Designing a minibinder for a Bacteroidales acyl-CoA thioesterase

The binder covers a patch of strands and neighboring loops on an acyl-CoA thioesterase from a Bacteroidales bacterium. This surface mixes valines, a tyrosine and a methionine with lysines and small polar residues. The structures and binding outcomes here all come from computational prediction, not from measurement.

Target sequence: MTNPKPHEFFHSIPIQIRFNDIDKLEHVNNSVYQQFYDLGKVDYFDLVLGEHMDWNVEGLVIASISIEFLISIQLHDKIEVRSKVYEIGNKSLKMKQEIFNLTTGTVASTSKSVMVNYSNSQMKTLPIPDKWRERISAYEKDLSF

Starting binder sequence: MELSKDMTLDELERLFAEALRAGDDERAIEVIQFAADNFHSEEDKIDIRFHIAVARNRMPPERFGGVLERLEERLR

Modelled complex:
């Protein structure tokens, strides 16, 4: 068995940096990076699953997230969030993301998260539906799940 | 219901949800502890740790925060 290599991102969205995102050192405040990553997650699953989640029935919930802050981002930088599902388990999946700074040509931040499929009404975790697994697999062309 | 090593994680999760609905926090913790003792795959650990978070959000932290914290540490 081999771990997946760092792979090509097929999904990205531009992020609009707001003045309120800037700290006193004129850099994007570390506290907002998760918000950028959340926007990437919403867009990714809206696009890839082709339907909206209803958490009363079932939906993906962030179980854990780690963020590395590599290079600071300035107000007028052009940035995008890149998102990729790199592992799908029975009831969970793992997503890696990065914030790429188009102005500087560098990766400003990386993130990994574990998401669990959960039903609020049943109060239980559920298997990732076959239809979601199939759509993610078709989208992530460089991986096998 | 008596906890058994023959139970699947899905069956234990059902008992956990029943305990939470009944307000039986000690039973819910007993079920999670039993799951943690008997299910050790990375996928199972992810599932169990998620349920610890569910318990933490529903239980009084003064009574159960310490036991839930120690249980999660075992699963990291």
């Amino acid at each position: 068995m081999t771990n997946p290599k760092p792979h090509e991102f097929f999904h990205s969205i531009p992020i609009q940096i707001r003045f309120n995102d800037i700290d006193k050192l004129e850099h994007v405040n570390n506290s907002v990076y998760q918000q950028f990553y959340d926007l990437g997650k919403v867009d990714y699953f809206d696009l890839v699953l082709g339907e909206h989640m209803d958490w009363n029935v079932e939906g993906l919930v962030i179980a854990s997230i780690s963020i590395e802050f590599l290079i600071s981002i300035q107000l007028h930088d052009k940035i995008e969030v890149r998102s990729k599902v790199y592992e799908i388990g029975n009831k969970s999946l793992k997503m890696k993301q990065e914030i790429f700074n188009l102005t500087t040509g560098t990766v400003a931040s990386t993130s990994k998260s574990v998401m669990v499929n959960y039903s609020n009404s049943q109060m239980k975790t559920l298997p990732i539906p076959d239809k979601w697994r199939e759509r993610i697999s078709a989208y992530e062309k460089d991986l096998s799940f | 219901m008596e906890l058994s090593k023959d139970m699947t994680l899905d069956e234990l999760e059902r008992l956990f949800a029943e305990a939470l609905r009944a307000g039986d926090d000690e039973r819910a913790i007993e079920v999670i502890q039993f799951a943690a003792d008997n299910f050790h795959s990375e996928e199972d650990k992810i599932d169990i740790r998620f349920h610890i978070a569910v318990a933490r959000n529903r239980m009084p932290p003064e009574r159960f925060g310490g036991v839930l914290e120690r249980l999660e540490e075992r699963l990291r």

The 76-residue binder faces the target with its first and third helices. All mutations are in the binder, and each variant is built on and compared with the baseline, the best design so far.

Q: What does R14T+H51N do? In the first helix, R14 has no stable contact with the target, while H51 in the third rests against target T125.

A: Predicted binding is improved, and this variant becomes the baseline. T14 hydrogen-bonds to target K124, while N51 only grazes target T125. Binder D10 gains a salt bridge to target K124, A17 meets target M123, and R21 bonds to the backbone of target S121. Removing a positive charge near a lysine may help, but neither mutation is tested alone.

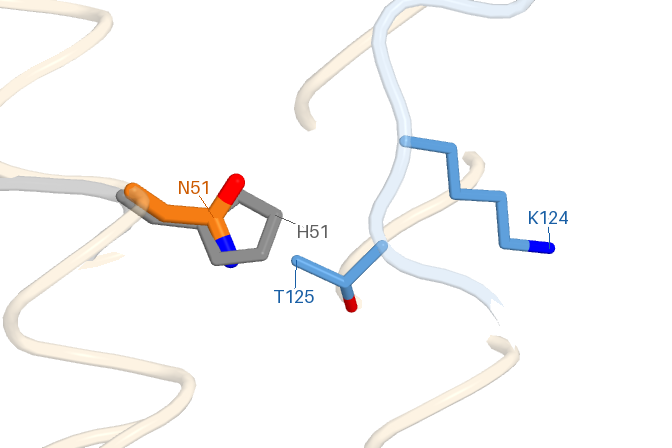
H51N beside target K124 and T125, with the old side chain gray, the new one orange and target residues blue. Only one of the repeated predictions is pictured each time, with dashes for its possible hydrogen bonds; the discussion ignores those that don't recur across predictions.

Q: How does E13L+I46F fare? E13, in the first helix, forms a salt bridge with target K91, leans on K124 and hydrogen-bonds to T125. I46, in the third, touches target V114.

A: The pair is predicted to be neutral and is not kept. L13 makes only glancing contact, while F46 reaches both target V114 and V116, and binder N51 gains hydrogen bonds to target T125. New contacts may offset those lost at position 13.

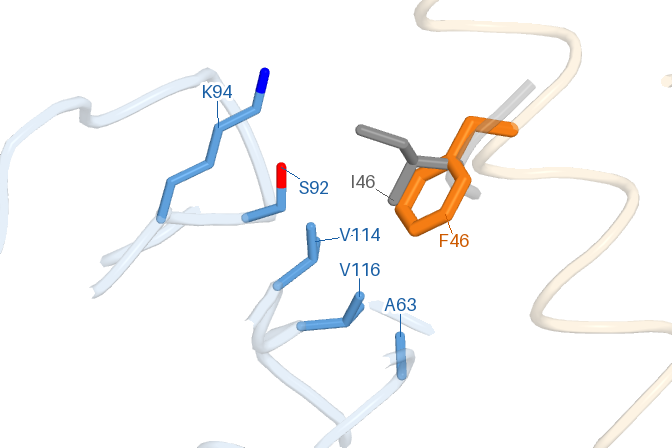
I46F among target A63, S92, K94, V114 and V116.

Q: What about E13Y, which puts an aromatic ring in place of the glutamate bonded to target K91 and T125?

A: It scores below the baseline. Y13 still lies against target K124 but makes neither the salt bridge nor the hydrogen bond. Those polar links probably matter when nothing compensates for them.

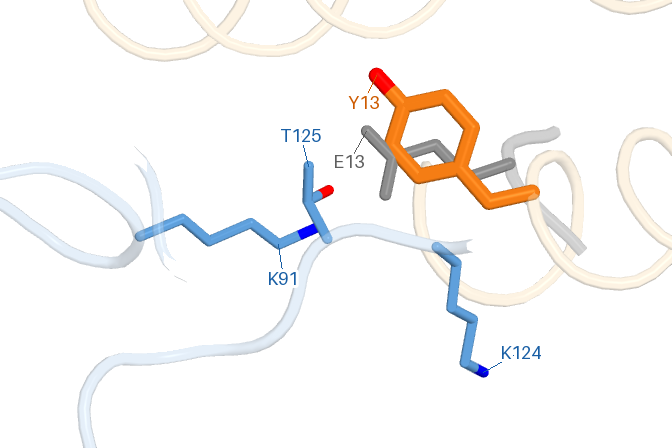
E13Y near target K91, K124 and T125.

Q: What follows from T14R+D44A? T14 hydrogen-bonds to target K124, and D44 in the third helix has no lasting target contact.

A: The result is a predicted loss. Neither new residue engages the target, and the links from binder D10 to target K124 and from binder E43 to the target S92 side chain disappear. This fits arginine being a poor neighbor for the lysine, though D44A could contribute.

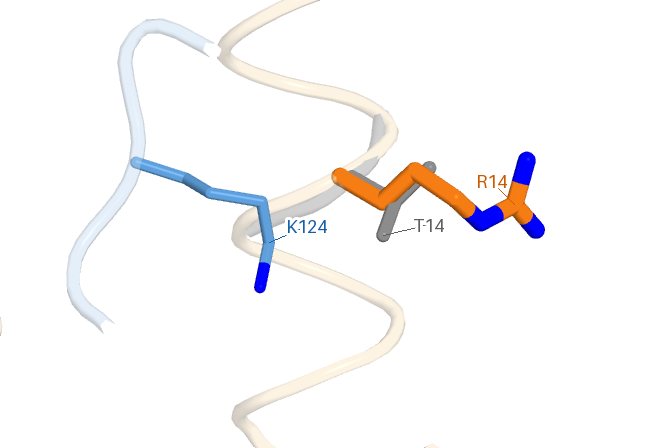
T14R beside target K124.

Q: How does A17I compare, enlarging a first-helix alanine that touches target M123?

A: Predicted binding is reduced. I17 still touches the methionine, but binder T14, L20 and R21 lose contacts with target K124, M123 and Q122, respectively. Binder E42 gains a salt bridge to target K94 yet also approaches the like-charged E87. The branched side chain may push the helix out of position.

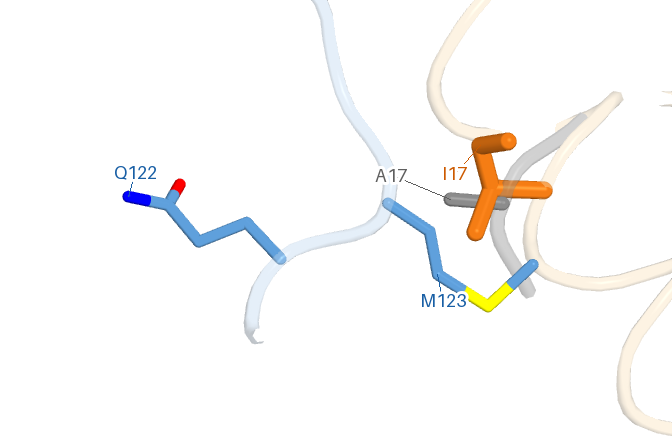
A17I next to target Q122 and M123.

Q: What is the effect of P61A, at a fourth-helix proline with no persistent target contact?

A: Predicted binding is unchanged, and the baseline stays. Alanine also sits clear of the target, which probably explains the indifference.

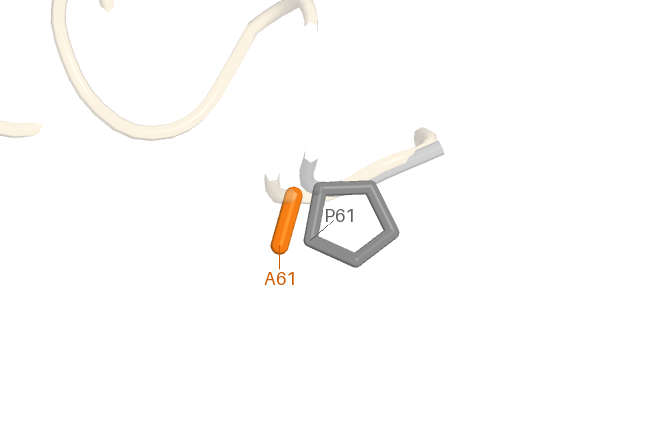
P61A, with no target residue close enough to draw.

Q: How does T14Q+L20W turn out? Both sit in the first helix, where T14 bonds to target K124 and L20 nestles against target M123.

A: This is a large predicted loss. The binder cannot be placed reliably, so no new contacts can be read. Tryptophan may be too bulky beside the methionine, but either mutation could be responsible.

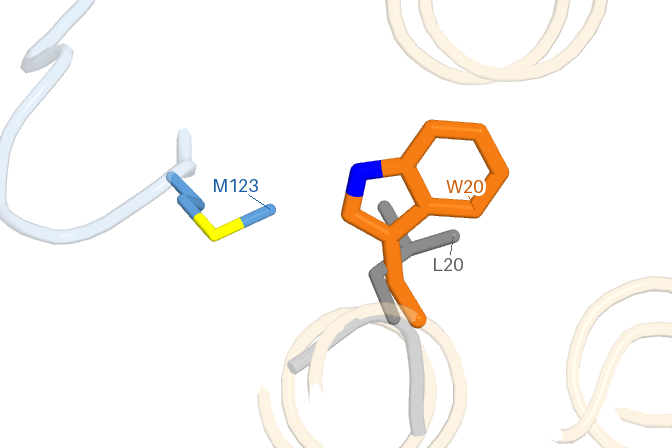
L20W beside target M123.

Q: What does D10S+I46L do? D10, in the first helix, pairs with the charge of target K124, and I46 contacts target V114.

A: It scores far below the baseline, and the model finds no trustworthy binding arrangement. Serine cannot form a salt bridge, and leucine branches differently from isoleucine, but their effects cannot be separated.

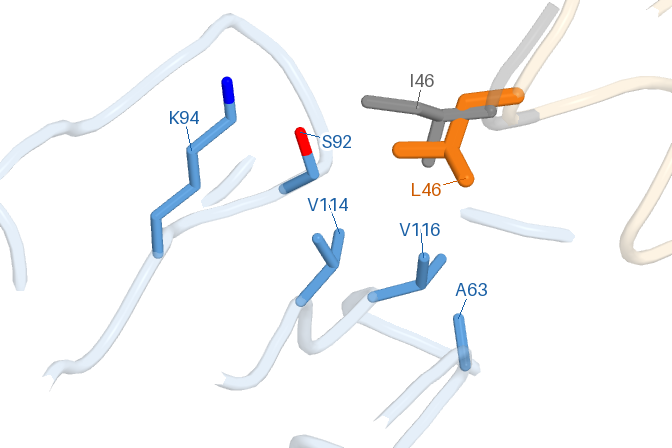
I46L among target A63, S92, K94, V114 and V116.

Q: What happens with D47L? This third-helix aspartate forms a salt bridge with target K91 and both touches and hydrogen-bonds to target T125.

A: The mutation brings a large predicted gain and joins R14T+H51N in the baseline. L47 fits against target K91, V116 and T125. Valine, the threonine methyl group and the lysine's hydrocarbon stem offer a largely nonpolar surface. Covering it with leucine probably avoids the cost of stripping water from a carboxylate, outweighing the lost polar bonds.

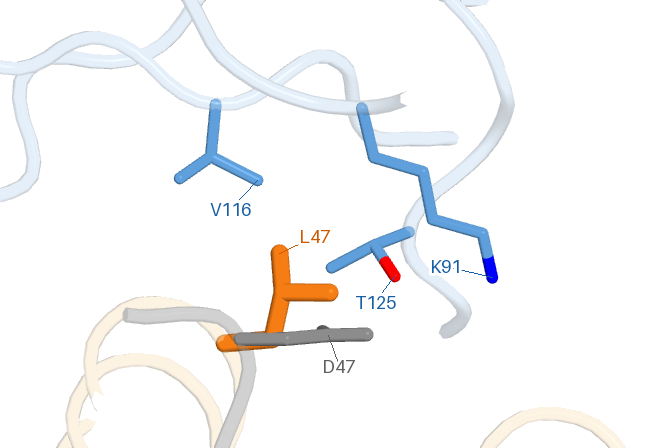
D47L against target K91, V116 and T125.

Q: How does V31I fare, at a second-helix position that does not engage the target?

A: It scores level with the baseline and is not adopted. The slightly larger isoleucine makes no stable target contact either.

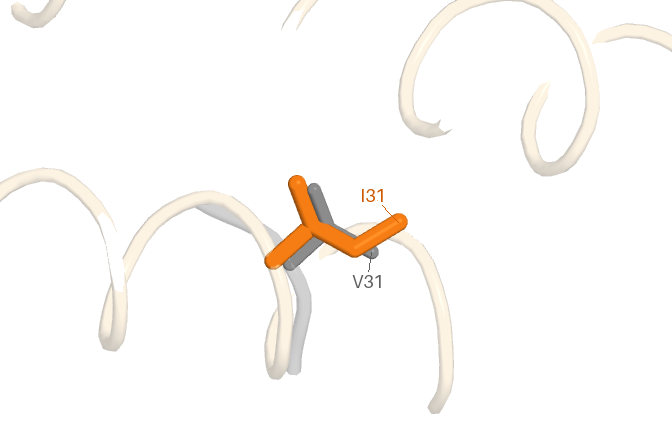
V31I, with no target residue near enough to show.

Q: And I32L, at the next position, likewise without a regular target partner?

A: This swap is predicted to be neutral, so the baseline stands. L32 keeps the nonpolar character and adds nothing to the interface.

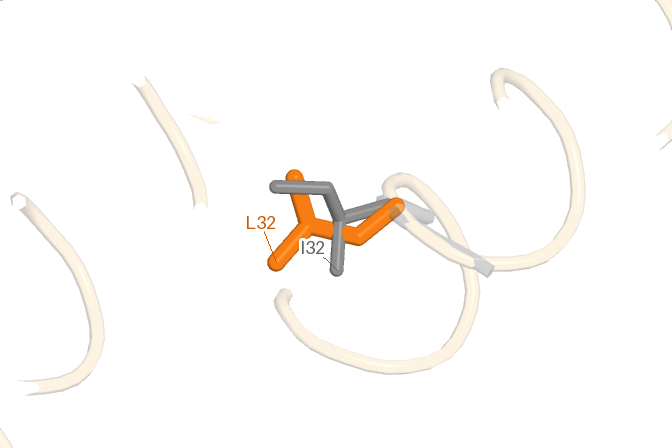
I32L, with no target residue in drawing range.

Q: What comes of D10E+A17Y? D10 now forms salt bridges with target K91 and K124, and A17 touches target M123.

A: The pair is predicted to be deleterious. E10 holds only target K91. Y17 spreads across target Y118, M123 and K124, but binder E13 loses contacts with target K124 and T125. The ring may crowd that network, although the longer acid could also be at fault.

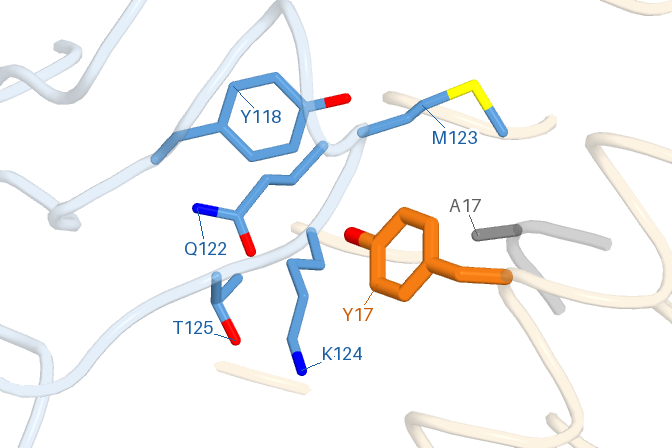
A17Y with target Y118, Q122, M123, K124 and T125.

Q: What does E43Y do? E43, in the third helix, lies against target G89 and N90 and hydrogen-bonds to the backbone of N90, K91 and S92 and to the S92 side chain.

A: Predicted binding is sharply reduced. Y43 touches target G89 and bonds to E87, but the original hydrogen bonds are gone. A carboxylate can accept bonds from a run of backbone amides, an arrangement that tyrosine apparently cannot reproduce.

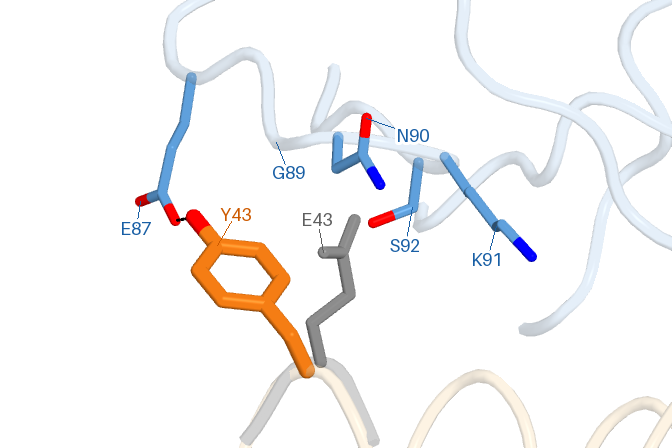
E43Y near target E87, G89, N90, K91 and S92.

Q: How does A17F+R21Q compare? Both first-helix residues touch target M123, and R21 also hydrogen-bonds to the backbone of target Q122.

A: The variant scores far below the baseline. Both replacements still touch the methionine, but the backbone bond is lost, as are the contacts of binder T14 with target K124 and binder L20 with target M123. Bulk at 17 and shorter reach at 21 may each contribute.

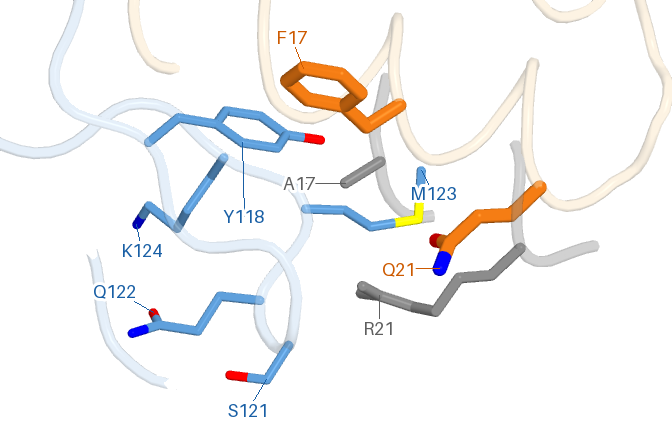
A17F+R21Q with target Y118, S121, Q122, M123 and K124.

Q: What about M59L, in a binder loop where the methionine has no consistent target contact?

A: There is no predicted gain or loss, and it is not carried forward. Leucine remains similarly uninvolved with the target.

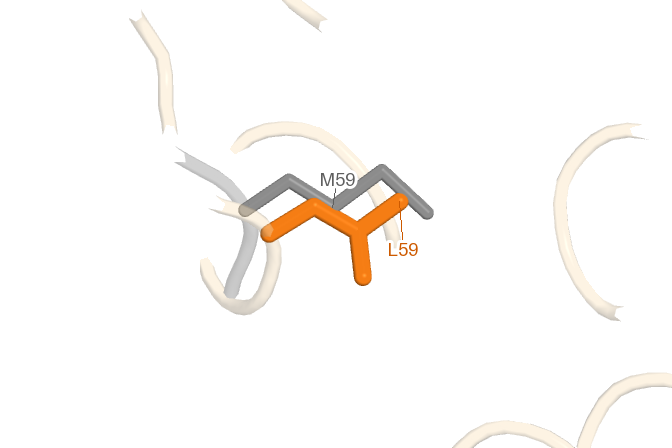
M59L, with no target residue nearby to draw.

Q: What results from E13Q+V54I? E13 pairs with target K91, touches K124 and T125, and hydrogen-bonds to the T125 backbone and side chain. V54, in the third helix, contacts target Y118.

A: Predicted binding is reduced. Q13 keeps the hydrogen bonds but lacks the salt bridge, while I54 still meets target Y118. The missing charge is a plausible cause, though this pair alone cannot establish it.

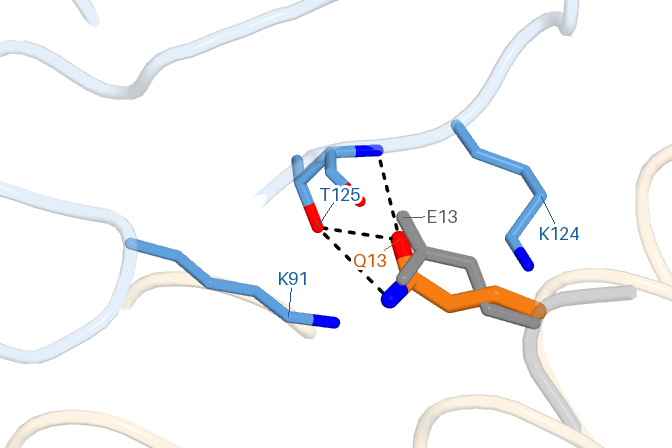
E13Q near target K91, K124 and T125.

Q: How does A17L fare, replacing the alanine against target M123 with leucine?

A: It gives a predicted loss. L17 retains the methionine contact, but binder D10 and T14 let go of target K124, and binder L20 leaves target M123. Every larger residue tried here accompanies lost contacts nearby, suggesting that alanine lets the helix sit close.

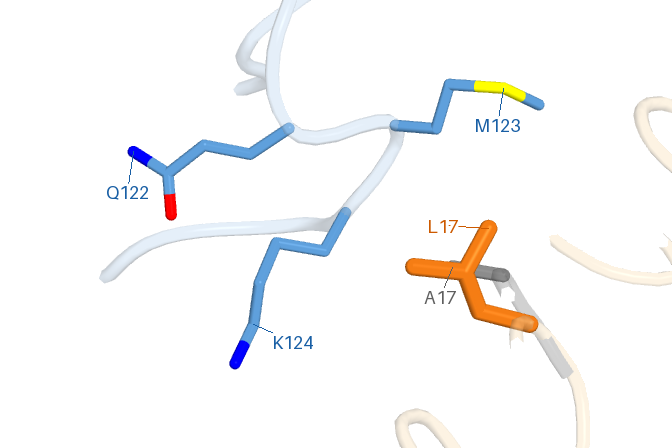
A17L beside target Q122, M123 and K124.

Q: What is the effect of L20P+I46L, where L20 contacts target M123 and I46 contacts target V114?

A: The combination is predicted to be strongly deleterious. L46 reaches target V114 and V116, but P20 makes no stable contact, and binder E13 and R21 lose links to target K124 and Q122, respectively. Proline probably distorts the first helix. However, I46L appears in another large predicted loss and may share responsibility.

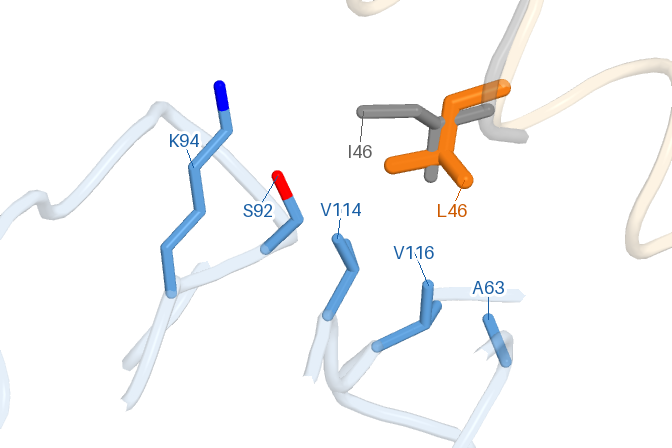
I46L with target A63, S92, K94, V114 and V116.

Q: What does E13Q do alone, swapping the acid that engages target K91, K124 and T125 for an amide?

A: It scores below the baseline. Q13 preserves the packing and the hydrogen bonds to target T125, losing only the salt bridge to target K91. Since the shapes are so similar, the negative charge itself appears to matter.

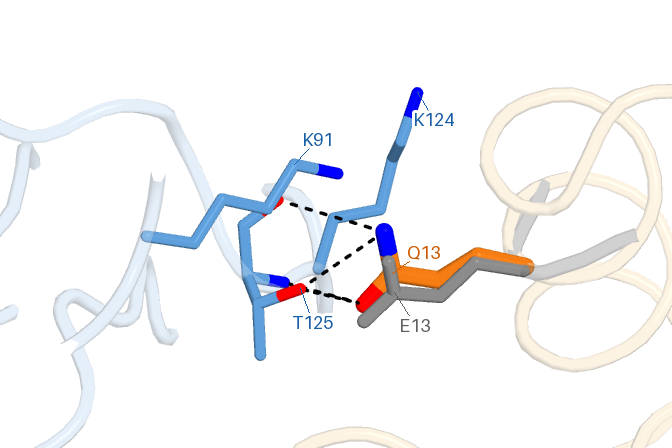
E13Q with target K91, K124 and T125.

The best design overall carries R14T+D47L+H51N. It scores far above the starting binder, and its interface is predicted with confidence.

Final binder sequence: MELSKDMTLDELETLFAEALRAGDDERAIEVIQFAADNFHSEEDKILIRFNIAVARNRMPPERFGGVLERLEERLR

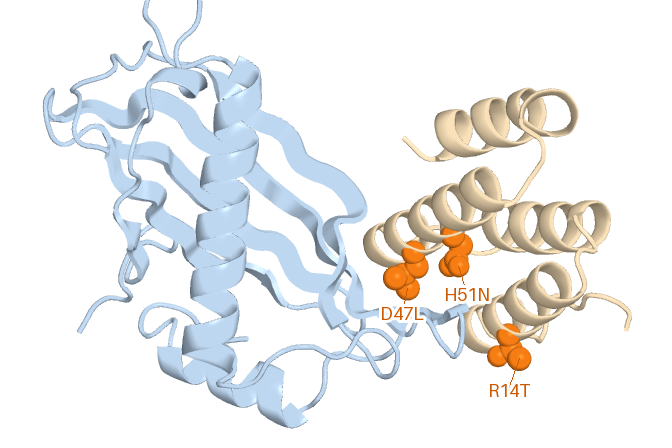
The final complex, with the target pale blue, the binder pale orange and side chains that differ from the start as orange spheres.

Against this target, the predictions favor a nonpolar center with well-placed acids around it. On the binder's third helix, leucine at 47 gives the clearest benefit, beside F50, which spans target V61, A63, V116, Y118 and T125. I46 and V54 extend this packing, though none of these three neighbors is tested alone. Glutamate is favored at binder position 43 for the target backbone from N90 to S92, and at 13 for target K91 and T125. Binder D10 and T14 attend to target K124, while a small A17 joins L20, R21 and R58 around target M123.

The predictions argue against a charge at binder position 47, bulk at 17, tyrosine at 43 and removing the charge at 13 without compensation. Evidence against arginine at 14, leucine at 46 and changes at 10, 20 or 21 is less certain because it comes from paired mutations. The swaps tried away from the interface bring no predicted benefit.